The target is an HTH araC/xylS-type domain-containing protein from Verrucomicrobiota bacterium, or one domain of it. Domains of this family are typically DNA-binding parts of transcription regulators.

Target sequence: MSPKNYINAMRLNGVHKQLRGAQPGQIRVADAANNWGFWHMGQFAADYRKLFGENPSATLGCNAQPCKPTCPFRSKCLICRA

The binder is an antibody Fv, a heavy-chain variable domain paired with a light-chain one, and residues are numbered sequentially along each chain.

Starting design: VH: QVQLVQSGAEVKKPGSSVKVSCKASGGSIADHVISWVRQAPGQGLEWMGWIFLSIDGDNYAQKFQGRVIITADESSNTAYMELNSLKSEDTAVYYCAKKRLPDDDGDDDDTGSALDIWGQGTMVTVSS VL: DIVLTQTPLSLPVSLGDQASISCRSSQSSLHSDGNTYLHWYLQKPGQSPKLLIYKASNRFSGVPDRFSGSGSGTDFTLKISRVEAEDLGVYFCSQASRSDLTTFGAGTKLELK

The two are predicted to dock like this:
Amino acid sequence: MSPKNYINAMRLNGVHKQLRGAQPGQIRVADAANNWGFWHMGQFAADYRKLFGENPSATLGCNAQPCKPTCPFRSKCLICRA
Amino acid sequence: QVQLVQSGAEVKKPGSSVKVSCKASGGSIADHVISWVRQAPGQGLEWMGWIFLSIDGDNYAQKFQGRVIITADESSNTAYMELNSLKSEDTAVYYCAKKRLPDDDGDDDDTGSALDIWGQGTMVTVSS
Amino acid sequence: DIVLTQTPLSLPVSLGDQASISCRSSQSSLHSDGNTYLHWYLQKPGQSPKLLIYKASNRFSGVPDRFSGSGSGTDFTLKISRVEAEDLGVYFCSQASRSDLTTFGAGTKLELK
């Protein structure tokens, strides 16, 4: 893993953690991405999806209820993350 | 590859609104940052804002904040730009354009901020 | 916030000449990831703009080798080694910053003497 890829993965994990910890409406995905040093939303979203298997908006949209099968933002909600 | 086709020319009166469409083909609108850029006759390019459904996000240039609404409809694969309270100085060609996204896992191919595909432009004329 | 100053605004040339166009940014275009988000576009008469150079020095697909970009920080140059008729038009530099905020330079018109 190159140093650049390692730092990028750290930043992506930071965004992921921030989005998991927020309710919809508490933060915009773009603001979370900026907080972790991502300026360009297309590249950010592509890298995020590659690492986490879902779009950033889906991560935020499924925070409302843990372990519920009815997340409207993706077919596979992160339901059983403790 | 993705192609962007815009709605036809419009003539509007001052104080009215215009809504320009930008239909994508060859790929999903939801996977791209769609930007809107205008060009007054004989003038340069002026960025207006963008929409990106994958992050449920949009952003606007400060000059247009409060007057422009950028939306997209995934089911019709179409982005829209609505400009309200039109004035004669809003006479321009309005372009949609998309930012390049990487299609594969290439560490050296970071071109996601450049506008690689542009629509043909939509002339909007605002006159009495 | 960011201002891109292009010089010259008009560049009269003869076919076969070398042409050089400058773009100066009021703020560094270097991102903390090591990339420079400054791009060049050509708008030929009656056409939409087309991407020529991305990230200061990378030629976009299909762009001839006579186009080259260079520069870093705040000062950038687009060079055409031998101007051809299809190169005439208006050249714009552009810088993207946080949240994909985008700025364009005023343009440089490359035209025949």

How does this design sit on the target? The model cannot say with any confidence, so its contacts are unknown. The structures and the effects of the mutations are all computed, the effects from scoring the modelled interfaces, and none of them is measured by experiment. Each design below changes the template, meaning the best design so far.

What happens when the starting design takes three mutations, heavy-chain Ser54 to Ala in CDR-H2, heavy-chain Pro102 to Ser in CDR-H3 and light-chain Ser99 to Asn in CDR-L3? With no reliable placement, what the old residues touch is unknown.

The new design is expected to be a stronger binder, and it becomes the template with all three mutations. It now has a confident placement. Heavy-chain Ala54 rests against target Asn55, and its backbone hydrogen-bonds to both the backbone and the side chain of Ser57. The backbone of heavy-chain Ser102 bonds to Gln43. Light-chain Asn99 reaches Asn34 with its side chain and Trp39 through its backbone. A polar Asn facing a polar Asn is a plausible gain, but the three effects cannot be separated.

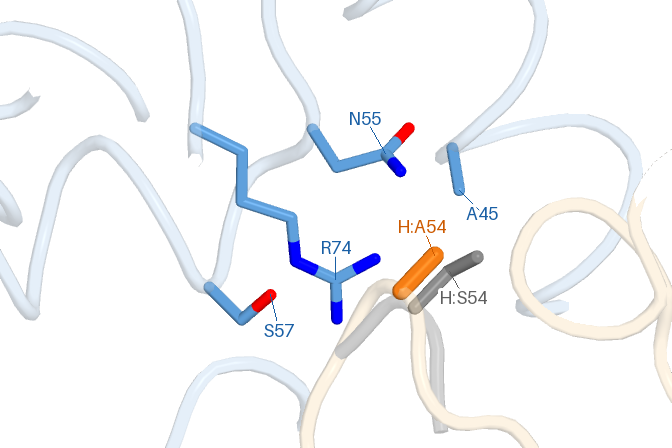
Close-up of heavy-chain Ser54 to Ala, with the old side chain in gray, the new one in orange and target residues Ala45, Asn55, Ser57 and Arg74 in blue. Dashes in these pictures mark polar contacts in a single prediction; the discussion ignores those that don't recur across predictions.

Can the template accept heavy-chain Ile55 to Val, light-chain Ala96 to Pro and light-chain Asp100 to Tyr? Ile55 nestles against target Val29, Met41 and Pro56. Ala96 makes slight contact with His40. The Asp100 side chain hydrogen-bonds to His40 and to the backbone of Met41.

This design is predicted to impair binding severely, so the template stays. The model finds no reliable placement, leaving the new contacts unknown. One likely factor is that Tyr is bulky and lacks the negative charge Asp offers His40, though the other two mutations may share the blame.

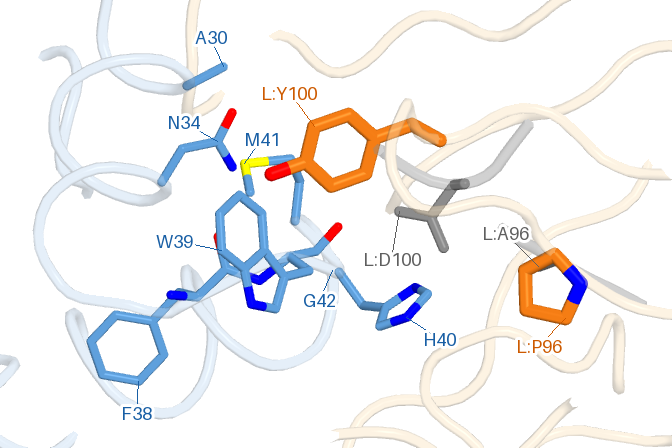
Close-up of light-chain Asp100 to Tyr and Ala96 to Pro, the variant laid onto the earlier design's pose, with target residues Ala30, Asn34, Phe38, Trp39, His40, Met41 and Gly42.

What if two polar side chains are cut away, with heavy-chain Asp31 to Gly in CDR-H1 and light-chain Asn99 to Ala? Asp31 forms a salt bridge with target Arg49. Asn99 hydrogen-bonds to Asn34 through its side chain and to Trp39 through its backbone.

The modelled interaction gets weaker, and the template is unchanged. The pose is no longer trustworthy, so no new contacts can be read. Gly cannot answer the charge of Arg49, and Ala cannot offer Asn34 a side-chain hydrogen bond; either loss could contribute.

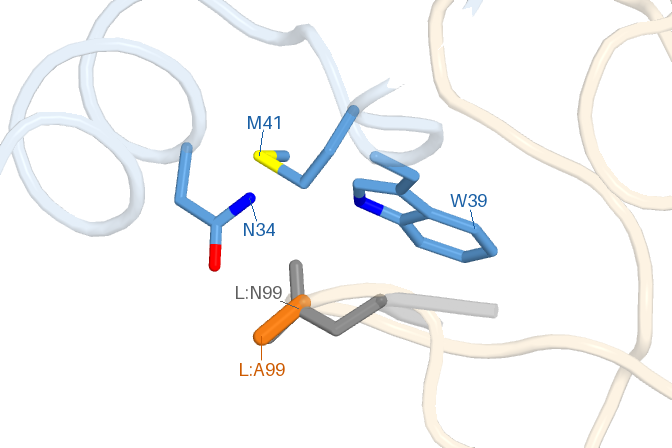
Close-up of light-chain Asn99 to Ala, with target residues Asn34, Trp39 and Met41.

How does the template respond to heavy-chain Arg100 to Lys, heavy-chain Ser102 to Tyr and light-chain Asp100 to Ser? Heavy-chain Arg100 only grazes target Gln43, while the Ser102 backbone hydrogen-bonds to that same residue. Light-chain Asp100 again serves His40 and the backbone of Met41.

The design is expected to be a much weaker binder and is not carried forward. Its placement is uncertain, so what the new residues touch is unknown. Ser is shorter than Asp and uncharged, which may cost the light chain its hold near His40, but a large Tyr arriving at heavy-chain 102 is an equally open suspect.

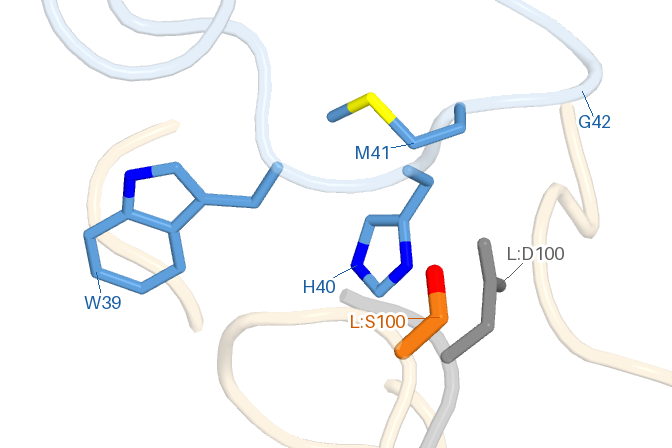
Close-up of light-chain Asp100 to Ser, with target residues Trp39, His40, Met41 and Gly42.

Do residues at the edge of the contact matter? This design combines heavy-chain Asp56 to Thr in CDR-H2 with heavy-chain Ser113 to Arg in CDR-H3. Asp56 has a marginal contact with target Ser57, and Ser113 a similarly light one with His40.

Together they are predicted to impair binding, and the template holds its place. No dependable pose emerges to show new contacts. Arg is far larger than Ser and may crowd the neighborhood of His40, though the pair gives no way to tell which mutation does the harm.

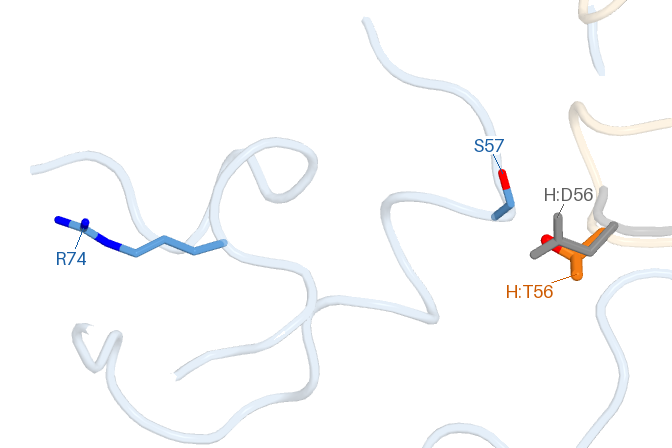
Close-up of heavy-chain Asp56 to Thr, with target residues Ser57 and Arg74.

Would greasier side chains serve better? Here heavy-chain Asp56 becomes Leu, heavy-chain Asp110 becomes Phe, and light-chain Ala96 becomes Gly. In the template, Asp56 lightly meets target Ser57, Asp110 skims Lys4 and Gln43, and Ala96 just reaches His40.

The mutations are expected to hurt, and the template remains. The new arrangement cannot be modelled reliably. Leu and Phe replace charged groups beside polar target residues, a poor match that may explain part of the loss.

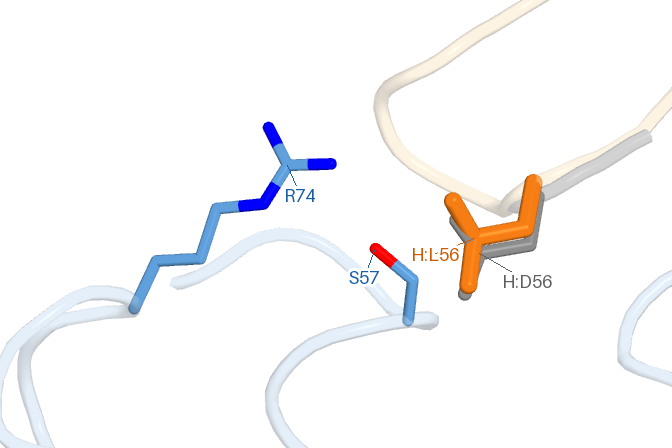
Close-up of heavy-chain Asp56 to Leu, the variant laid onto the earlier design's pose, with target residues Ser57 and Arg74.

What does a single mutation, heavy-chain Ile55 to Arg, do to the template? Ile55 lies among target Val29, Met41 and Pro56, a largely hydrophobic patch.

The modelled interaction becomes far weaker, and Ile55 is kept. The model loses its confident placement, so no new partners for Arg55 are known. Because nothing else changes, the effect belongs to this position: a long, positively charged side chain probably sits badly where a compact hydrophobic one fits.

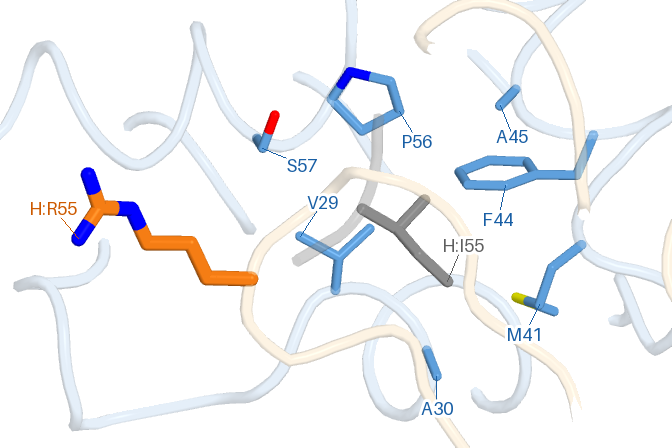
Close-up of heavy-chain Ile55 to Arg, the variant laid onto the earlier design's pose, with target residues Val29, Ala30, Met41, Phe44, Ala45, Pro56 and Ser57.

Can the light chain be reworked with Ser32 to Val and Asp33 to Gly in CDR-L1, plus Ala96 to Arg in CDR-L3? Asp33 rests on target Trp39, Ser32 touches the same residue faintly, and Ala96 sits at the fringe of His40.

Binding is predicted to suffer badly, and the template survives intact. Without a credible pose, the replacement contacts are unknown. Gly has no side chain to cover Trp39 as Asp33 does, a possible cause, but a bulky Arg at 96 changes things too.

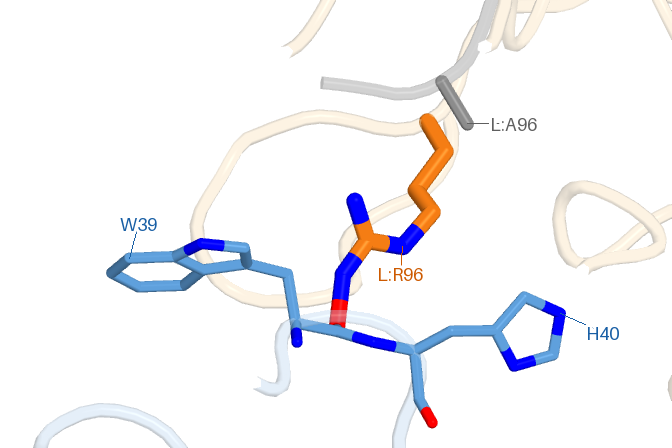
Close-up of light-chain Ala96 to Arg, with target residues Trp39 and His40.

What follows from reversing one charge, light-chain Arg98 to Asp? Arg98 lies against target Trp39.

This design is expected to be a stronger binder, and Asp98 joins the template. The new residue still lies against Trp39, so the contacts do not account for the gain. A negative charge may simply suit a target surface with basic residues such as Arg49 and Lys50 better than a positive one does.

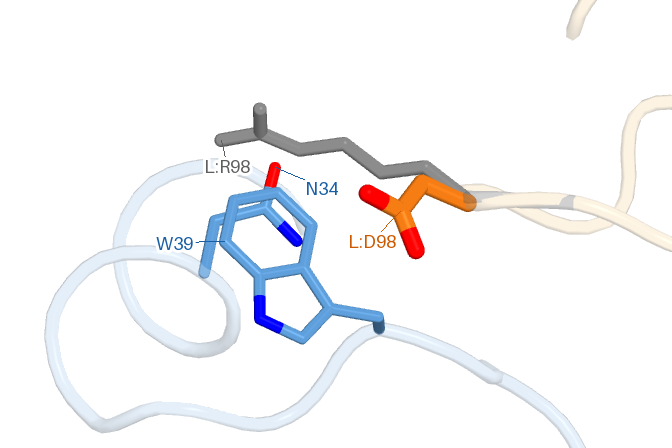
Close-up of light-chain Arg98 to Asp, with target residues Asn34 and Trp39.

How much do small adjustments matter, with heavy-chain Ser102 to Thr, light-chain Ala96 to Val and light-chain Ser97 to Thr? Ser102 now bonds to target Gln43 through both backbone and side chain. Ala96 and Ser97 each make minor contact with His40.

Predicted binding is about the same, so the template does not change. Thr102 keeps the backbone bond but loses the side-chain one, Val96 still touches His40 lightly, and Thr97 has no lasting contact. Elsewhere, heavy-chain Ser113 gains a hydrogen bond to His40 while light-chain Asp100 stops resting on it. These gains and losses may roughly cancel.

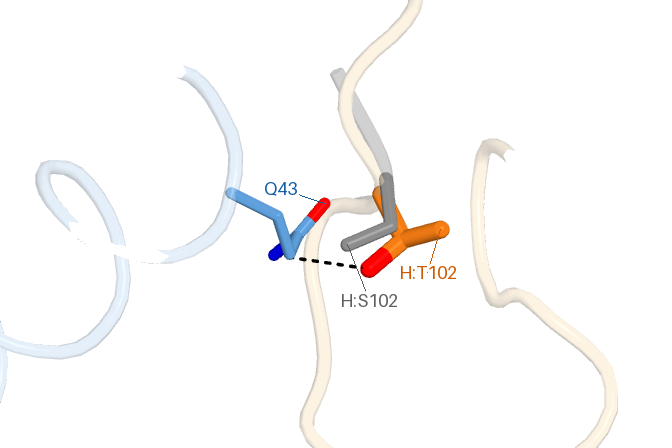
Close-up of heavy-chain Ser102 to Thr, with target residue Gln43.

What if CDR-H2 receives heavy-chain Ala54 to Thr and heavy-chain Asp56 to His? Ala54 sits against target Asn55, with its backbone bonded to Ser57. Asp56 has only a light touch on Ser57.

The pair is predicted to impair binding greatly, and neither mutation is kept. The model offers no secure pose to inspect. Thr is bulkier than Ala and may not fit so close to Asn55, yet His56 could be at fault as well.

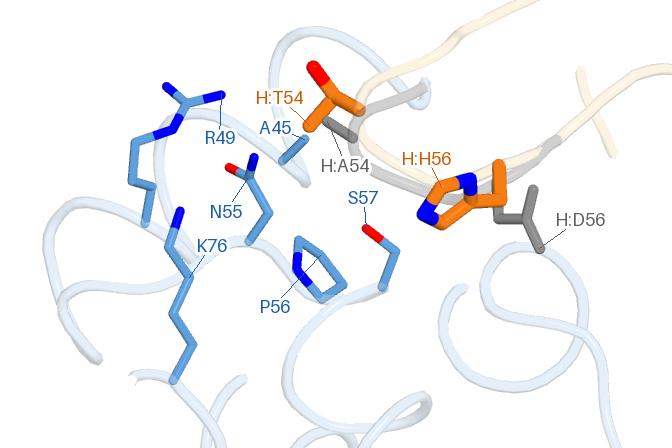
Close-up of heavy-chain Ala54 to Thr and Asp56 to His, with target residues Ala45, Arg49, Asn55, Pro56, Ser57 and Lys76.

Does a longer acid help at heavy-chain 104, where Asp becomes Glu? In the template, Asp104 makes a salt bridge with target Lys50.

The modelled strength hardly moves, and Asp104 stays. Glu104 only brushes Lys50. Heavy-chain Ile55 also loses Phe44, and heavy-chain Asp109 loses its salt bridge with Lys4. Since so little changes in the prediction, these contacts probably contribute modestly.

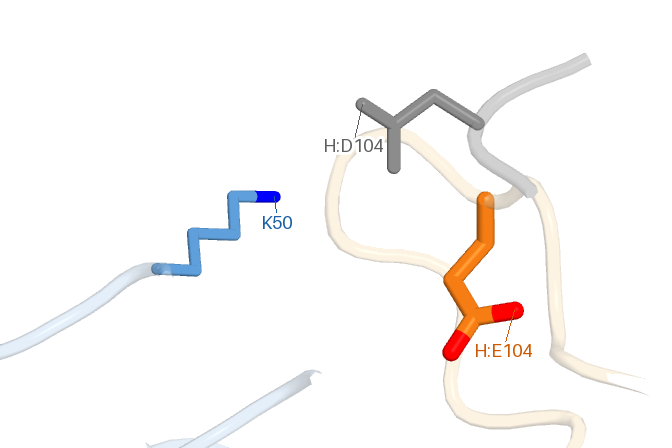
Close-up of heavy-chain Asp104 to Glu, with target residue Lys50.

What becomes of the template with heavy-chain Asp56 to His and light-chain Tyr37 to Glu? Asp56 lightly touches target Ser57, and Tyr37, in CDR-L1, lies against His40.

The design is expected to be a much weaker binder, and the template stands. Yet its contacts look respectable: His56 covers Ser57 and Ile79, Glu37 still meets His40, and heavy-chain Asp31 gains a hydrogen bond to Asn55. The one clear loss is the salt bridge between heavy-chain Asp109 and Lys4. That seems too little to explain so large a drop, and the cause remains open.

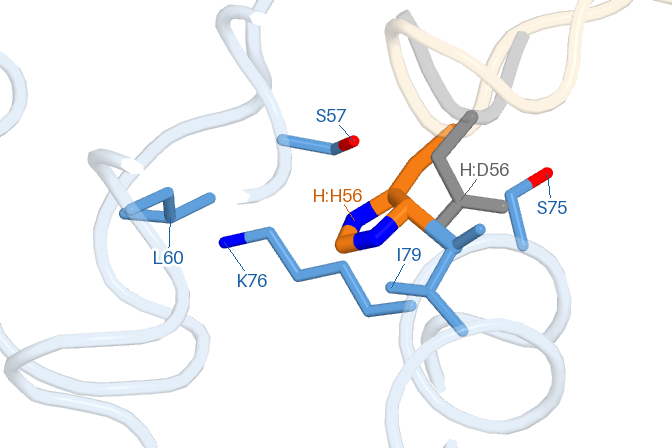
Close-up of heavy-chain Asp56 to His, with target residues Ser57, Leu60, Ser75, Lys76 and Ile79.

Can the heavy chain give up bulk and grease, with Phe52 to Leu in CDR-H2 and Leu101 to Thr in CDR-H3? Phe52 covers target Met41, Gly42 and Ala45, while Leu101 lies on Gly42 and Ala46.

The pair is predicted to improve binding, and both mutations enter the template. Leu52 keeps only Met41. Thr101 keeps Gly42 and Ala46 and adds Gln43, whose polar side chain may suit Thr better than Leu. Heavy-chain Asp109 loses Lys4 and light-chain Asp100 no longer rests on His40, so the gain comes despite some losses, and its source is not isolated.

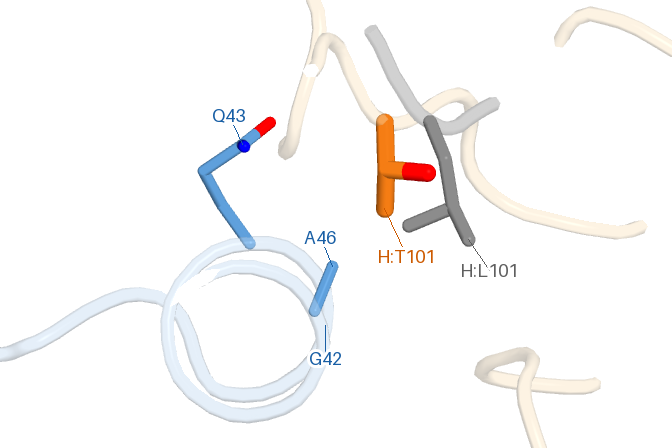
Close-up of heavy-chain Leu101 to Thr, with target residues Gly42, Gln43 and Ala46.

What if the acidic CDR-H3 loses two charges, through heavy-chain Asp105 to Gly and heavy-chain Asp110 to Ser? Asp105 has no lasting target contact, and Asp110 merely brushes Gln43.

The modelled interaction gets stronger, and both mutations are carried forward. Neither new residue holds a steady contact. Instead, heavy-chain Asp103 forms a salt bridge with target Arg49, and light-chain Asp100 settles against His40 again. Less repulsion among crowded acids may let the loop arrange itself better, though the two mutations are not tested apart.

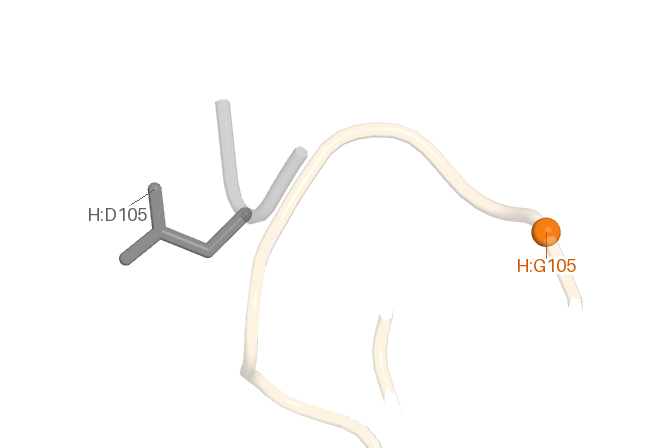
Close-up of heavy-chain Asp105 to Gly, the old binder laid onto the new pose, with no target residue close enough to be drawn.

How does the template fare with heavy-chain Ile55 to Gly, light-chain His31 to Phe and light-chain Tyr37 to Arg? Ile55 now meets target Val29, Met41, Phe44 and Pro56. His31 lies on Trp39, and Tyr37 on His40.

A large loss of binding is predicted, and all three original residues stay. The pose is too uncertain to show what replaces them. Gly leaves the hydrophobic patch without a side chain to fill it, a likely contributor, although the light-chain mutations cannot be cleared.

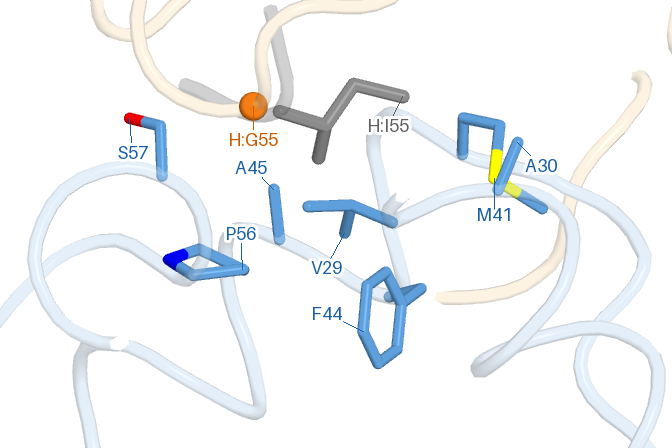
Close-up of heavy-chain Ile55 to Gly, the variant laid onto the earlier design's pose, with target residues Val29, Ala30, Met41, Phe44, Ala45, Pro56 and Ser57.

Is there room to trade sizes within CDR-H2, with heavy-chain Leu52 to Val and heavy-chain Ala54 to Leu? Leu52 rests on target Met41. Ala54 touches Asn55 and bonds to Ser57 through its backbone.

The swap is expected to hurt badly, and the template keeps Leu52 and Ala54. No convincing placement remains from which to read contacts. Leu may be too large for the spot Ala54 occupies, but the smaller Val52 could also weaken the contact with Met41.

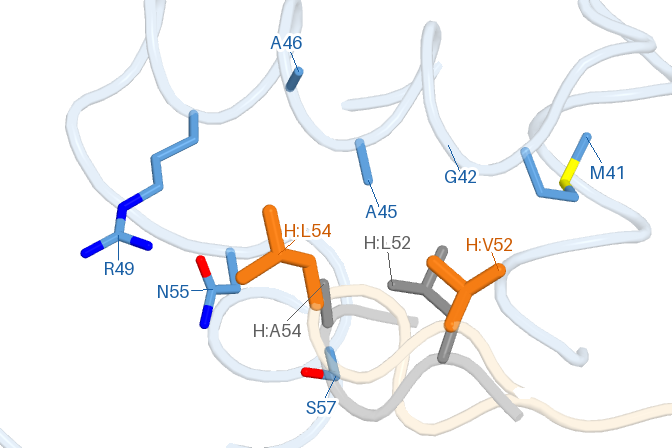
Close-up of heavy-chain Ala54 to Leu and Leu52 to Val, with target residues Met41, Gly42, Ala45, Ala46, Arg49, Asn55 and Ser57.

The best design overall is therefore the template carrying heavy-chain Leu52, Ala54, Thr101, Ser102, Gly105 and Ser110, with light-chain Asp98 and Asn99. It is predicted to bind far more strongly than the starting design, with a confident interface.

Final design: VH: QVQLVQSGAEVKKPGSSVKVSCKASGGSIADHVISWVRQAPGQGLEWMGWILLAIDGDNYAQKFQGRVIITADESSNTAYMELNSLKSEDTAVYYCAKKRTSDDGGDDDSTGSALDIWGQGTMVTVSS VL: DIVLTQTPLSLPVSLGDQASISCRSSQSSLHSDGNTYLHWYLQKPGQSPKLLIYKASNRFSGVPDRFSGSGSGTDFTLKISRVEAEDLGVYFCSQASDNDLTTFGAGTKLELK

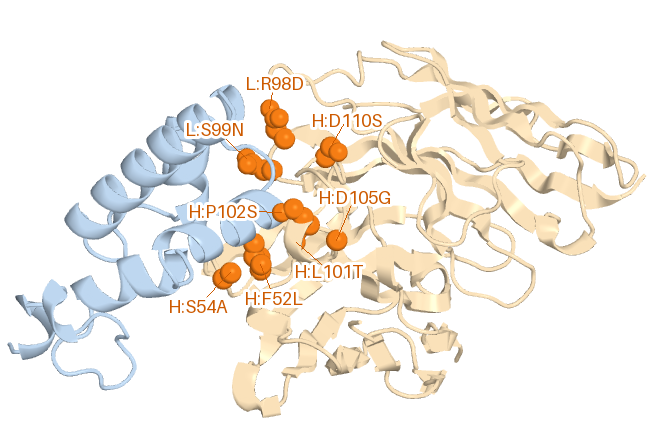
The whole final complex, with the target in pale blue, the binder in pale orange and the side chains that differ from the start as orange spheres.

What does this target want from a binder? The predictions favor a hydrophobic side chain at heavy-chain 55, against Val29, Met41, Phe44 and Pro56. Arg fails there on its own, and Val and Gly fail in company. Next to it, heavy-chain 54 favors small Ala; Thr and Leu appear only in much weaker designs. Leu52 and Trp50 add cover over Met41.

Basic Arg49 calls for acids, supplied by heavy-chain Asp31 and Asp103. More acid is not always better, since removing Asp105 and Asp110 together accompanies a gain. Near Gln43, small polar residues at heavy-chain 101 and 102 look suitable, and Thr102 is tolerated in a design of similar predicted strength.

On the light chain, Asp100 serves His40 and Met41, Asn99 serves Asn34 and Trp39, and Asp98 is favored over Arg in a direct swap. Tyr37 and His31 cover His40 and Trp39, and every design that changes them is predicted to be much weaker, always with other mutations present. Heavy-chain Asp56 is also best left alone, as Thr, Leu and His all appear in weaker designs, though never by themselves. What to avoid, then, is positive charge at heavy-chain 55 and, with less certainty because other mutations came along, bulk at heavy-chain 54 and the loss of the polar light-chain residues at 99 and 100.